Interviewer: How does a small helical protein grip a site where greasy side chains lie among charged ones and exposed loop backbone? Our target is a DUF6795 domain-containing protein from Methylocaldum marinum.

Target sequence: MSLFAKKVMFSEVTGFVTLNGEPVKGAEIDQVYQWSWDEKKEEARTTTDDQGVFTFPLREKSGVISSIMPHEPVIFQQITIKYQGKNYVAWQHSKHNYDRYGELKGKKLVLRCELSDQPRNDGYVFGICTY

Starting 73-residue minibinder: SEKDNEEVKSELVFYFRKLLKANPGLSLDEAMRMFMKRVERVLEENEDPEYDELKARAEYILRRVKRVLEAEQ

The two are predicted to dock like this:
Amino acid sequence: MSLFAKKVMFSEVTGFVTLNGEPVKGAEIDQVYQWSWDEKKEEARTTTDDQGVFTFPLREKSGVISSIMPHEPVIFQQITIKYQGKNYVAWQHSKHNYDRYGELKGKKLVLRCELSDQPRNDGYVFGICTY
Amino acid sequence: SEKDNEEVKSELVFYFRKLLKANPGLSLDEAMRMFMKRVERVLEENEDPEYDELKARAEYILRRVKRVLEAEQ
Repeated sequence: MSLFAKKVMFSEVTGFVTLNGEPVKGAEIDQVYQWSWDEKKEEARTTTDDQGVFTFPLREKSGVISSIMPHEPVIFQQITIKYQGKNYVAWQHSKHNYDRYGELKGKKLVLRCELSDQPRNDGYVFGICTY
Repeated sequence: SEKDNEEVKSELVFYFRKLLKANPGLSLDEAMRMFMKRVERVLEENEDPEYDELKARAEYILRRVKRVLEAEQ
């Protein structure tokens, strides 16, 4: 990792939201990430389109001190879906690297989120979405 | 870019202010030498092919940091 290279906080996300198999238009999608190094929470919001699709761009930060000081990389990540007054956890993950696509060991973040599903914890990601 | 360098400069100004406040017997020059030694170690450990360029950029930014901190007395 270059001394001045930016660090990935949250890789690009594409998600698809359904309710009982039907695409959900207009759901509010909140993205939150918090880098343990700088303590500030970052937030972004989008909505699903006519096909139930939402996207978030790559989120990066730079920091030279964090690049030269020994530390454990930790970024808290969360995506929440709000629809018809209900909140659903789509993605909750602690990222322990600064790599693009490092959340899923090189795999792009393509989430399929069925709102009738119960959240699951596979020991790595918590939420309703499959990936 | 020079915009990125300004962001790094601001980060380092705050870092050195805090460091010197916490260590009253430490001079700015001494603190900056310690910082550069750590930069060199990281660049060496990473076997970075841009070692000379990255080191020079760090030194450039530190000179600007030093001017800011010395102007504050």

Designer: It has to cover the greasy parts without stranding polar groups. All structures and binding outcomes here are computed estimates, and none has been measured. Each trial mutates the template, meaning the best binder so far.

Interviewer: Take R38F with N46K. Binder Arg38 lies against target Ile68 and Met69, while Asn46 grazes target Met1.

Designer: The pair underperforms badly in silico. No reliable binding arrangement emerges, so contacts cannot tell us why.

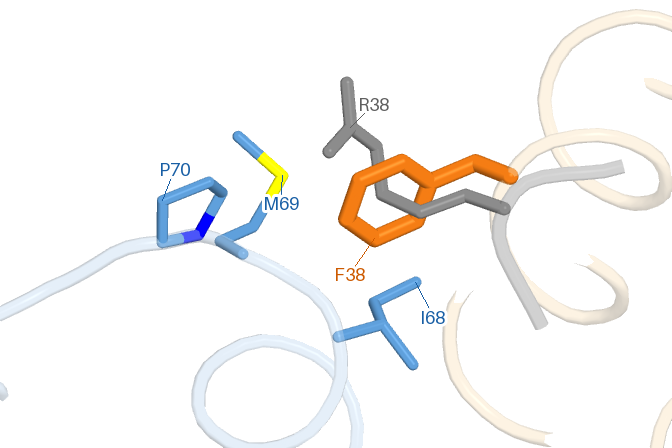
R38F overlaid on the template's pose near target Ile68, Met69 and Pro70, with the old side chain gray, the new orange and target residues blue. Each close-up shows one of several predicted models, with close polar atoms joined by dashes; the text goes by what most predictions agree on, which may be fewer bonds.

Interviewer: What about F35Y, N46Q and A58G? Phe35 covers target Val64, Ile65 and Ile68; Asn46 and Ala58 brush target Met1 and Phe4, respectively.

Designer: This underperforms, and its placement is uncertain. A hydroxyl may suit that greasy patch poorly, or glycine may loosen the third helix.

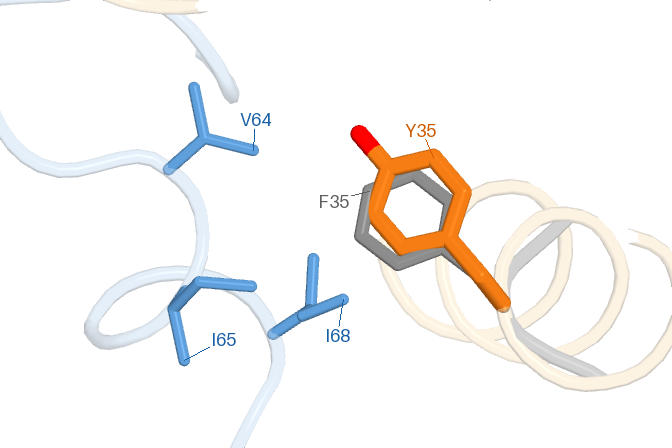
F35Y overlaid on the template's pose near target Val64, Ile65 and Ile68.

Interviewer: And V39K with L54R? Val39 touches target Ile68, and Leu54 target Phe4.

Designer: It underperforms severely, with no trustworthy pose. Both mutations put positive charge against hydrophobic partners, a plausible cost.

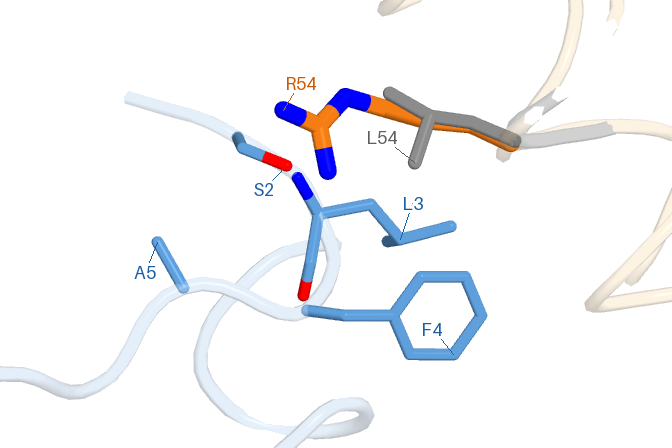
L54R overlaid on the template's pose near target Ser2, Leu3, Phe4 and Ala5.

Interviewer: Next, E7D and F35V. Glu7 skims target Ser62, and Phe35 has its hydrophobic patch.

Designer: Together they outperform the template in silico and replace it. Asp7 meets target Lys61 and hydrogen-bonds to the Ser62 backbone. Val35 keeps only target Ile65, while binder Glu11 gains a hydrogen bond to target Ser66. Smaller side chains may let the binder settle differently.

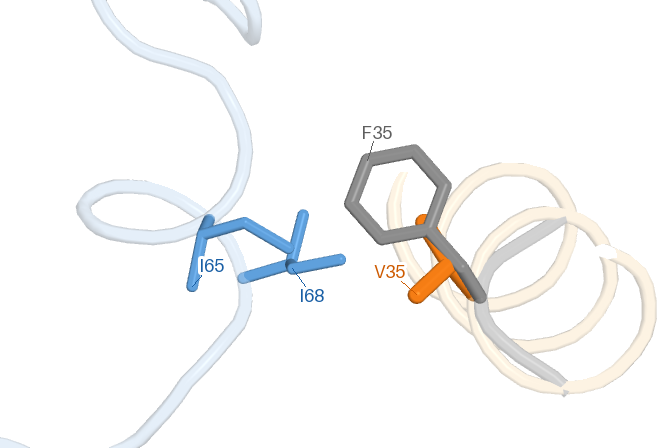
F35V near target Ile65 and Ile68, with the old binder overlaid on the new pose.

Interviewer: F14M, L54M and A58S? Phe14 rests on target Trp37, Asp38 and Glu39; Leu54 and, faintly, Ala58 touch target Phe4.

Designer: That combination underperforms. Met54 keeps target Phe4 and Ser58 remains marginal, but Met14 loses target Trp37, suggesting that the aromatic pairing is useful.

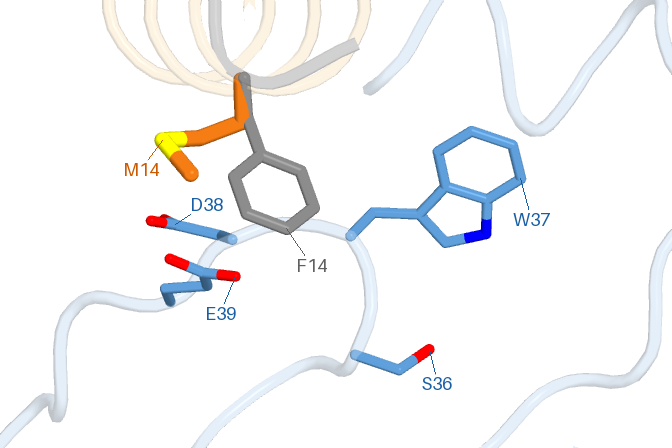
F14M beside target Ser36, Trp37, Asp38 and Glu39.

Interviewer: Consider S10R, R38K and L54Q. Ser10 hardly reaches target Asp38 and Lys40, Arg38 contacts target Ile68 and Met69, and Leu54 target Phe4.

Designer: The variant outperforms and becomes the template. Arg10 forms salt bridges with target Asp38 and Glu42, perhaps outweighing repulsion from target Lys40 and Lys61. Lys38 and Gln54 keep their predecessors' partners, though Asp7 loses target Ser62.

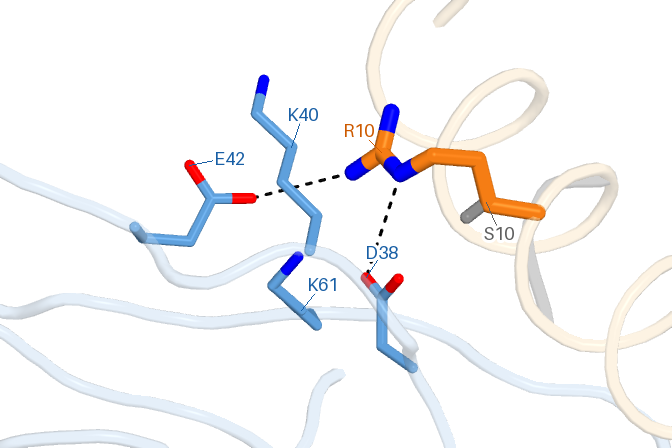
S10R among target Asp38, Lys40, Glu42 and Lys61.

Interviewer: Now E11V, F14D and R57M. Glu11 hydrogen-bonds to the target backbone from Val64 to Ser66, Phe14 touches target Trp37 and Glu39, and Arg57 target Phe4.

Designer: In silico it underperforms heavily and cannot be placed with confidence. Valine's side chain cannot accept those hydrogen bonds, and Asp14 would face an acidic loop; either could hurt.

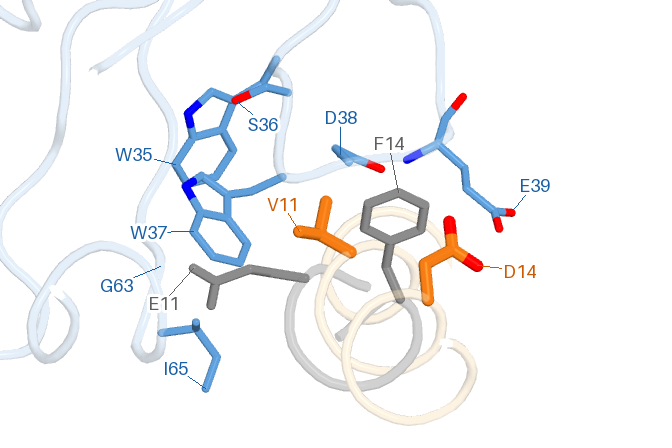
E11V and F14D overlaid on the template's pose near target Trp37, Glu39 and Ile65.

Interviewer: What of R10A with E11D, changing the residues that make those salt bridges and backbone bonds?

Designer: It underperforms by a wide margin, leaving the pose unresolved. Alanine cannot form salt bridges, and aspartate, although still acidic, may be too short to reach the backbone.

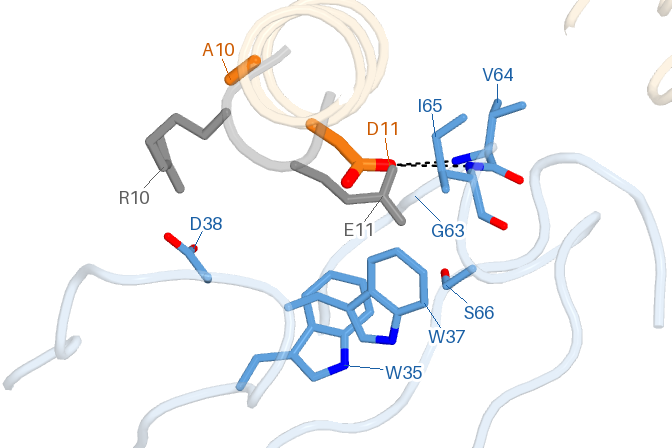
E11D and R10A near target Asp38, Val64, Ile65 and Ser66.

Interviewer: L12I and P49E? Leu12 touches target Ile65; Pro49, in a loop, has no steady partner.

Designer: These outperform the template and are carried forward. Ile12 keeps target Ile65, Glu49 stays unengaged, and binder Val39 regains contact with target Leu3. Such small shifts don't clearly explain the gain.

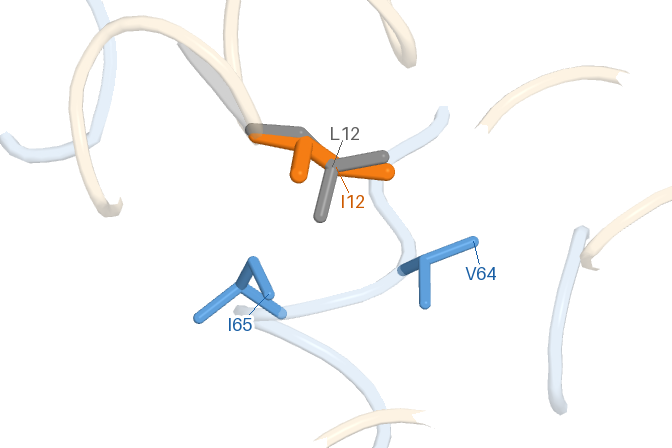
L12I beside target Val64 and Ile65.

Interviewer: How about K3L, V8L and E11T? Lys3 grazes target Glu60, Val8 sits against target Phe4, Ser62 and Val64, and Glu11 holds the target backbone.

Designer: They underperform sharply, with no dependable pose. Threonine probably lacks glutamate's reach, though Leu8 might also crowd its neighbors.

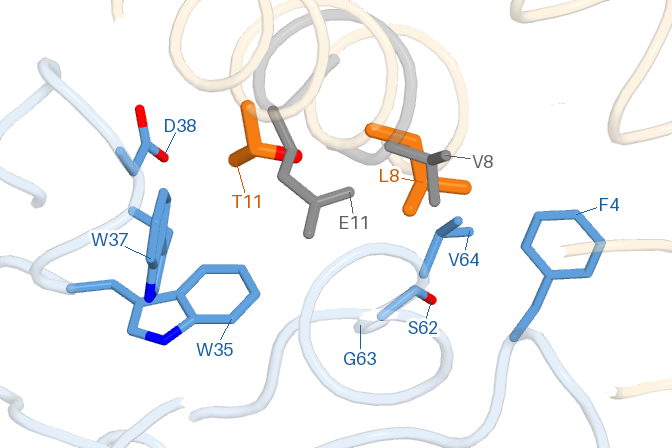
E11T and V8L near target Phe4, Trp37, Gly63 and Val64.

Interviewer: Then Y15F, V39L and I61S. Tyr15 contacts target Trp37 and Ile65, Val39 target Leu3 and Ile68, and Ile61 target Phe4.

Designer: It roughly ties in silico, so the template stays. Phe15 keeps both partners, suggesting the hydroxyl is dispensable. Leu39 loses target Ile68 and Ser61 only skims target Phe4, perhaps offset by new hydrogen bonds from binder Lys3 and Gln54 to the target backbone.

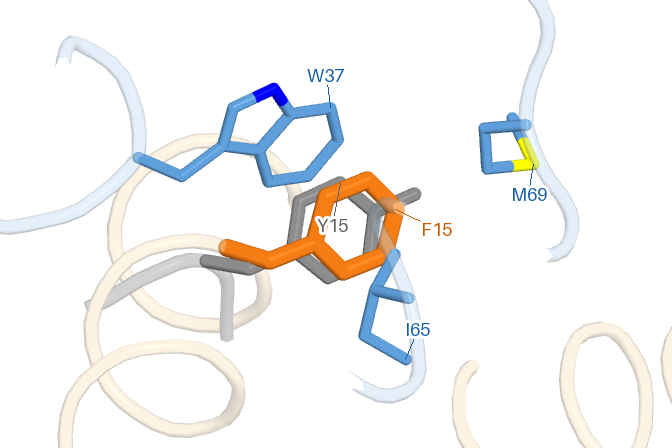
Y15F beside target Trp37, Ile65 and Met69.

Interviewer: V35S, Q54M and A58I? Val35 touches target Ile65 and Gln54 target Phe4; Ala58 brushes target Leu3 and Phe4.

Designer: This set greatly underperforms. Met54 adds target Leu3 and Ile58 meets target Phe4 and Val64, but Ser35 and binder Ile12 both lose target Ile65. Uncovering that residue may cost more than the new packing returns.

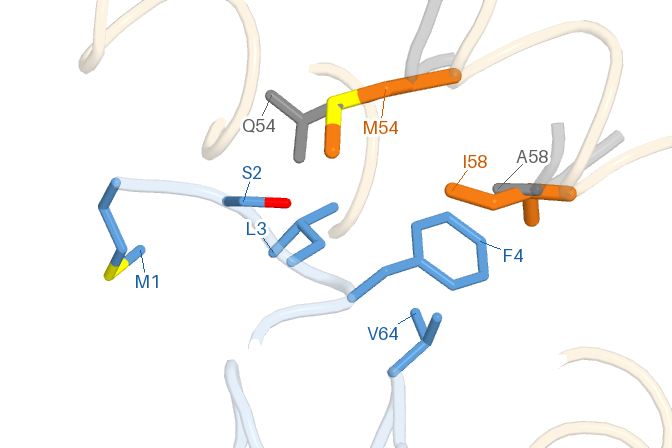
Q54M and A58I near target Leu3, Phe4 and Val64.

Interviewer: And K38R with A58W? Lys38 lies on target Ile68 and Met69, and Ala58 is barely in contact.

Designer: The result underperforms markedly. Trp58 reaches target Phe4, Val64 and Ile68, and Arg38 hydrogen-bonds to the Ile68 backbone, yet binder Arg10 loses its bridge to target Asp38. The bulk may lever the first helix out of position.

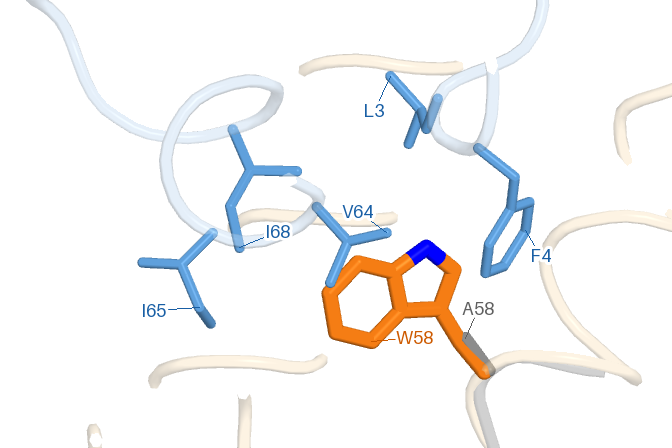
A58W near target Phe4, Val64 and Ile68, with the old binder overlaid on the new pose.

Interviewer: What about I12E and L43V, where Ile12 touches target Ile65 and Leu43 target Leu3?

Designer: Here the variant underperforms substantially. Glu12 hydrogen-bonds to the target's Val64 and Ile65 backbone, but binder Val8 loses target Ser62 and Val64, and Val43 scarcely reaches target Leu3. A second acid beside Glu11 may disturb the fit.

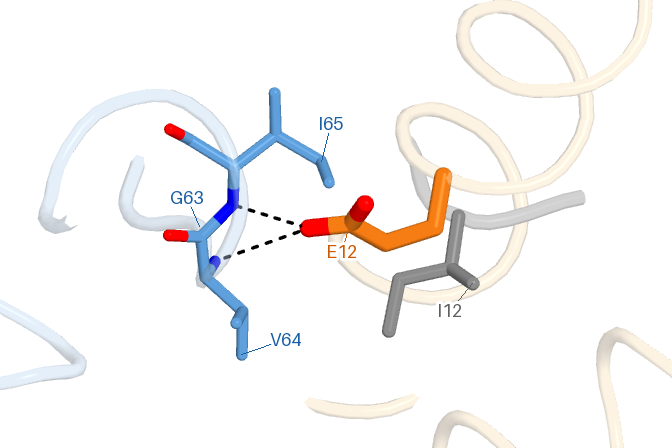
I12E beside target Gly63, Val64 and Ile65.

Interviewer: R10K with Q54D? Arg10 bridges target Asp38 and Glu42, and Gln54 touches target Phe4.

Designer: The pair underperforms steeply in silico. Lys10 makes neither bridge yet stays near the like charge of target Lys40, so arginine's longer, forked tip probably matters. Asp54 still touches target Phe4, where its charge could also be costly.

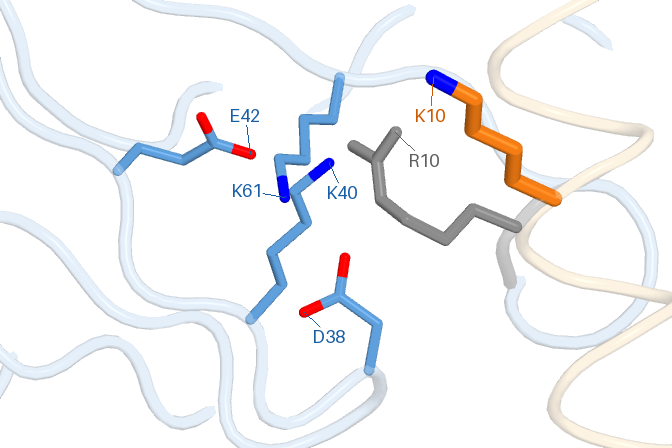
R10K among target Asp38, Lys40, Glu42 and Lys61.

Interviewer: And E47G, D48A and I61M? In the loop, Glu47 has no lasting partner and Asp48 grazes target Met1; Ile61 contacts target Phe4.

Designer: This outperforms the template and succeeds it. Ala48 and binder Asn46 settle against target Met1, and Gln54 trades target Phe4 for a hydrogen bond to the Met1 backbone. Neither Gly47 nor Met61 holds the target steadily. A less acidic, more flexible loop may accommodate the target's N-terminus better.

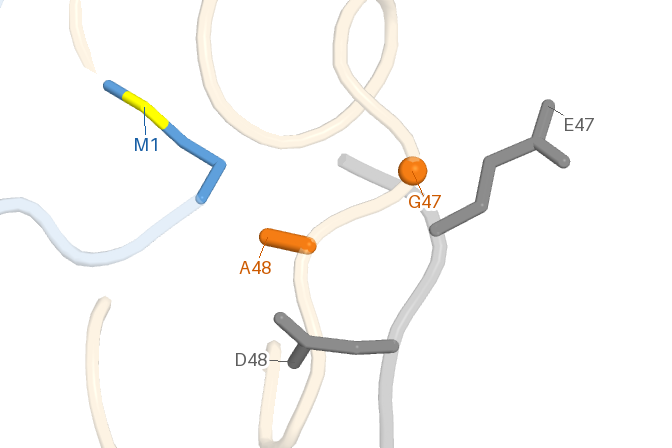
D48A and E47G near target Met1.

Interviewer: Which design comes out best overall?

Designer: That last one, which far outperforms the start in silico and has a confidently predicted interface. It carries E7D, S10R, L12I, F35V, R38K, E47G, D48A, P49E, L54Q and I61M.

Final sequence: SEKDNEDVKREIVFYFRKLLKANPGLSLDEAMRMVMKKVERVLEENGAEEYDEQKARAEYMLRRVKRVLEAEQ

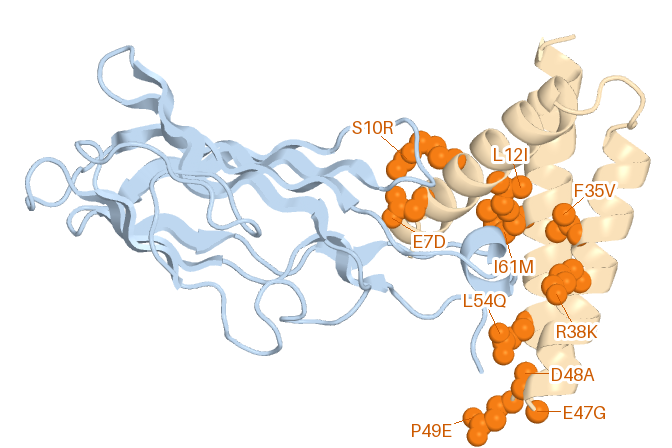
The final complex, with the target pale blue, the binder pale orange and side chains differing from the start as orange spheres.

Interviewer: So what does this target want from a binder?

Designer: Mutations came in groups, so single-residue lessons are inferences. On the first helix, the predictions favor Glu11 reaching the target backbone from Val64 to Ser66, Arg10 bridging target Asp38 and Glu42, and aromatic rings at 14 and 15 against target Trp37.

They also favor modest hydrophobic side chains: binder Val8 on target Phe4 and Val64, Ile12 and Val35 on target Ile65, Val39 and Val42 on target Ile68, and Leu43 on target Leu3. Binder Ala48 and the neutral, polar Gln54 suit the target's N-terminus.

They disfavor shortening binder residue 10 or 11, placing charge at 12, 39 or 54, and replacing Ala58 with something bulky, even when that adds contacts.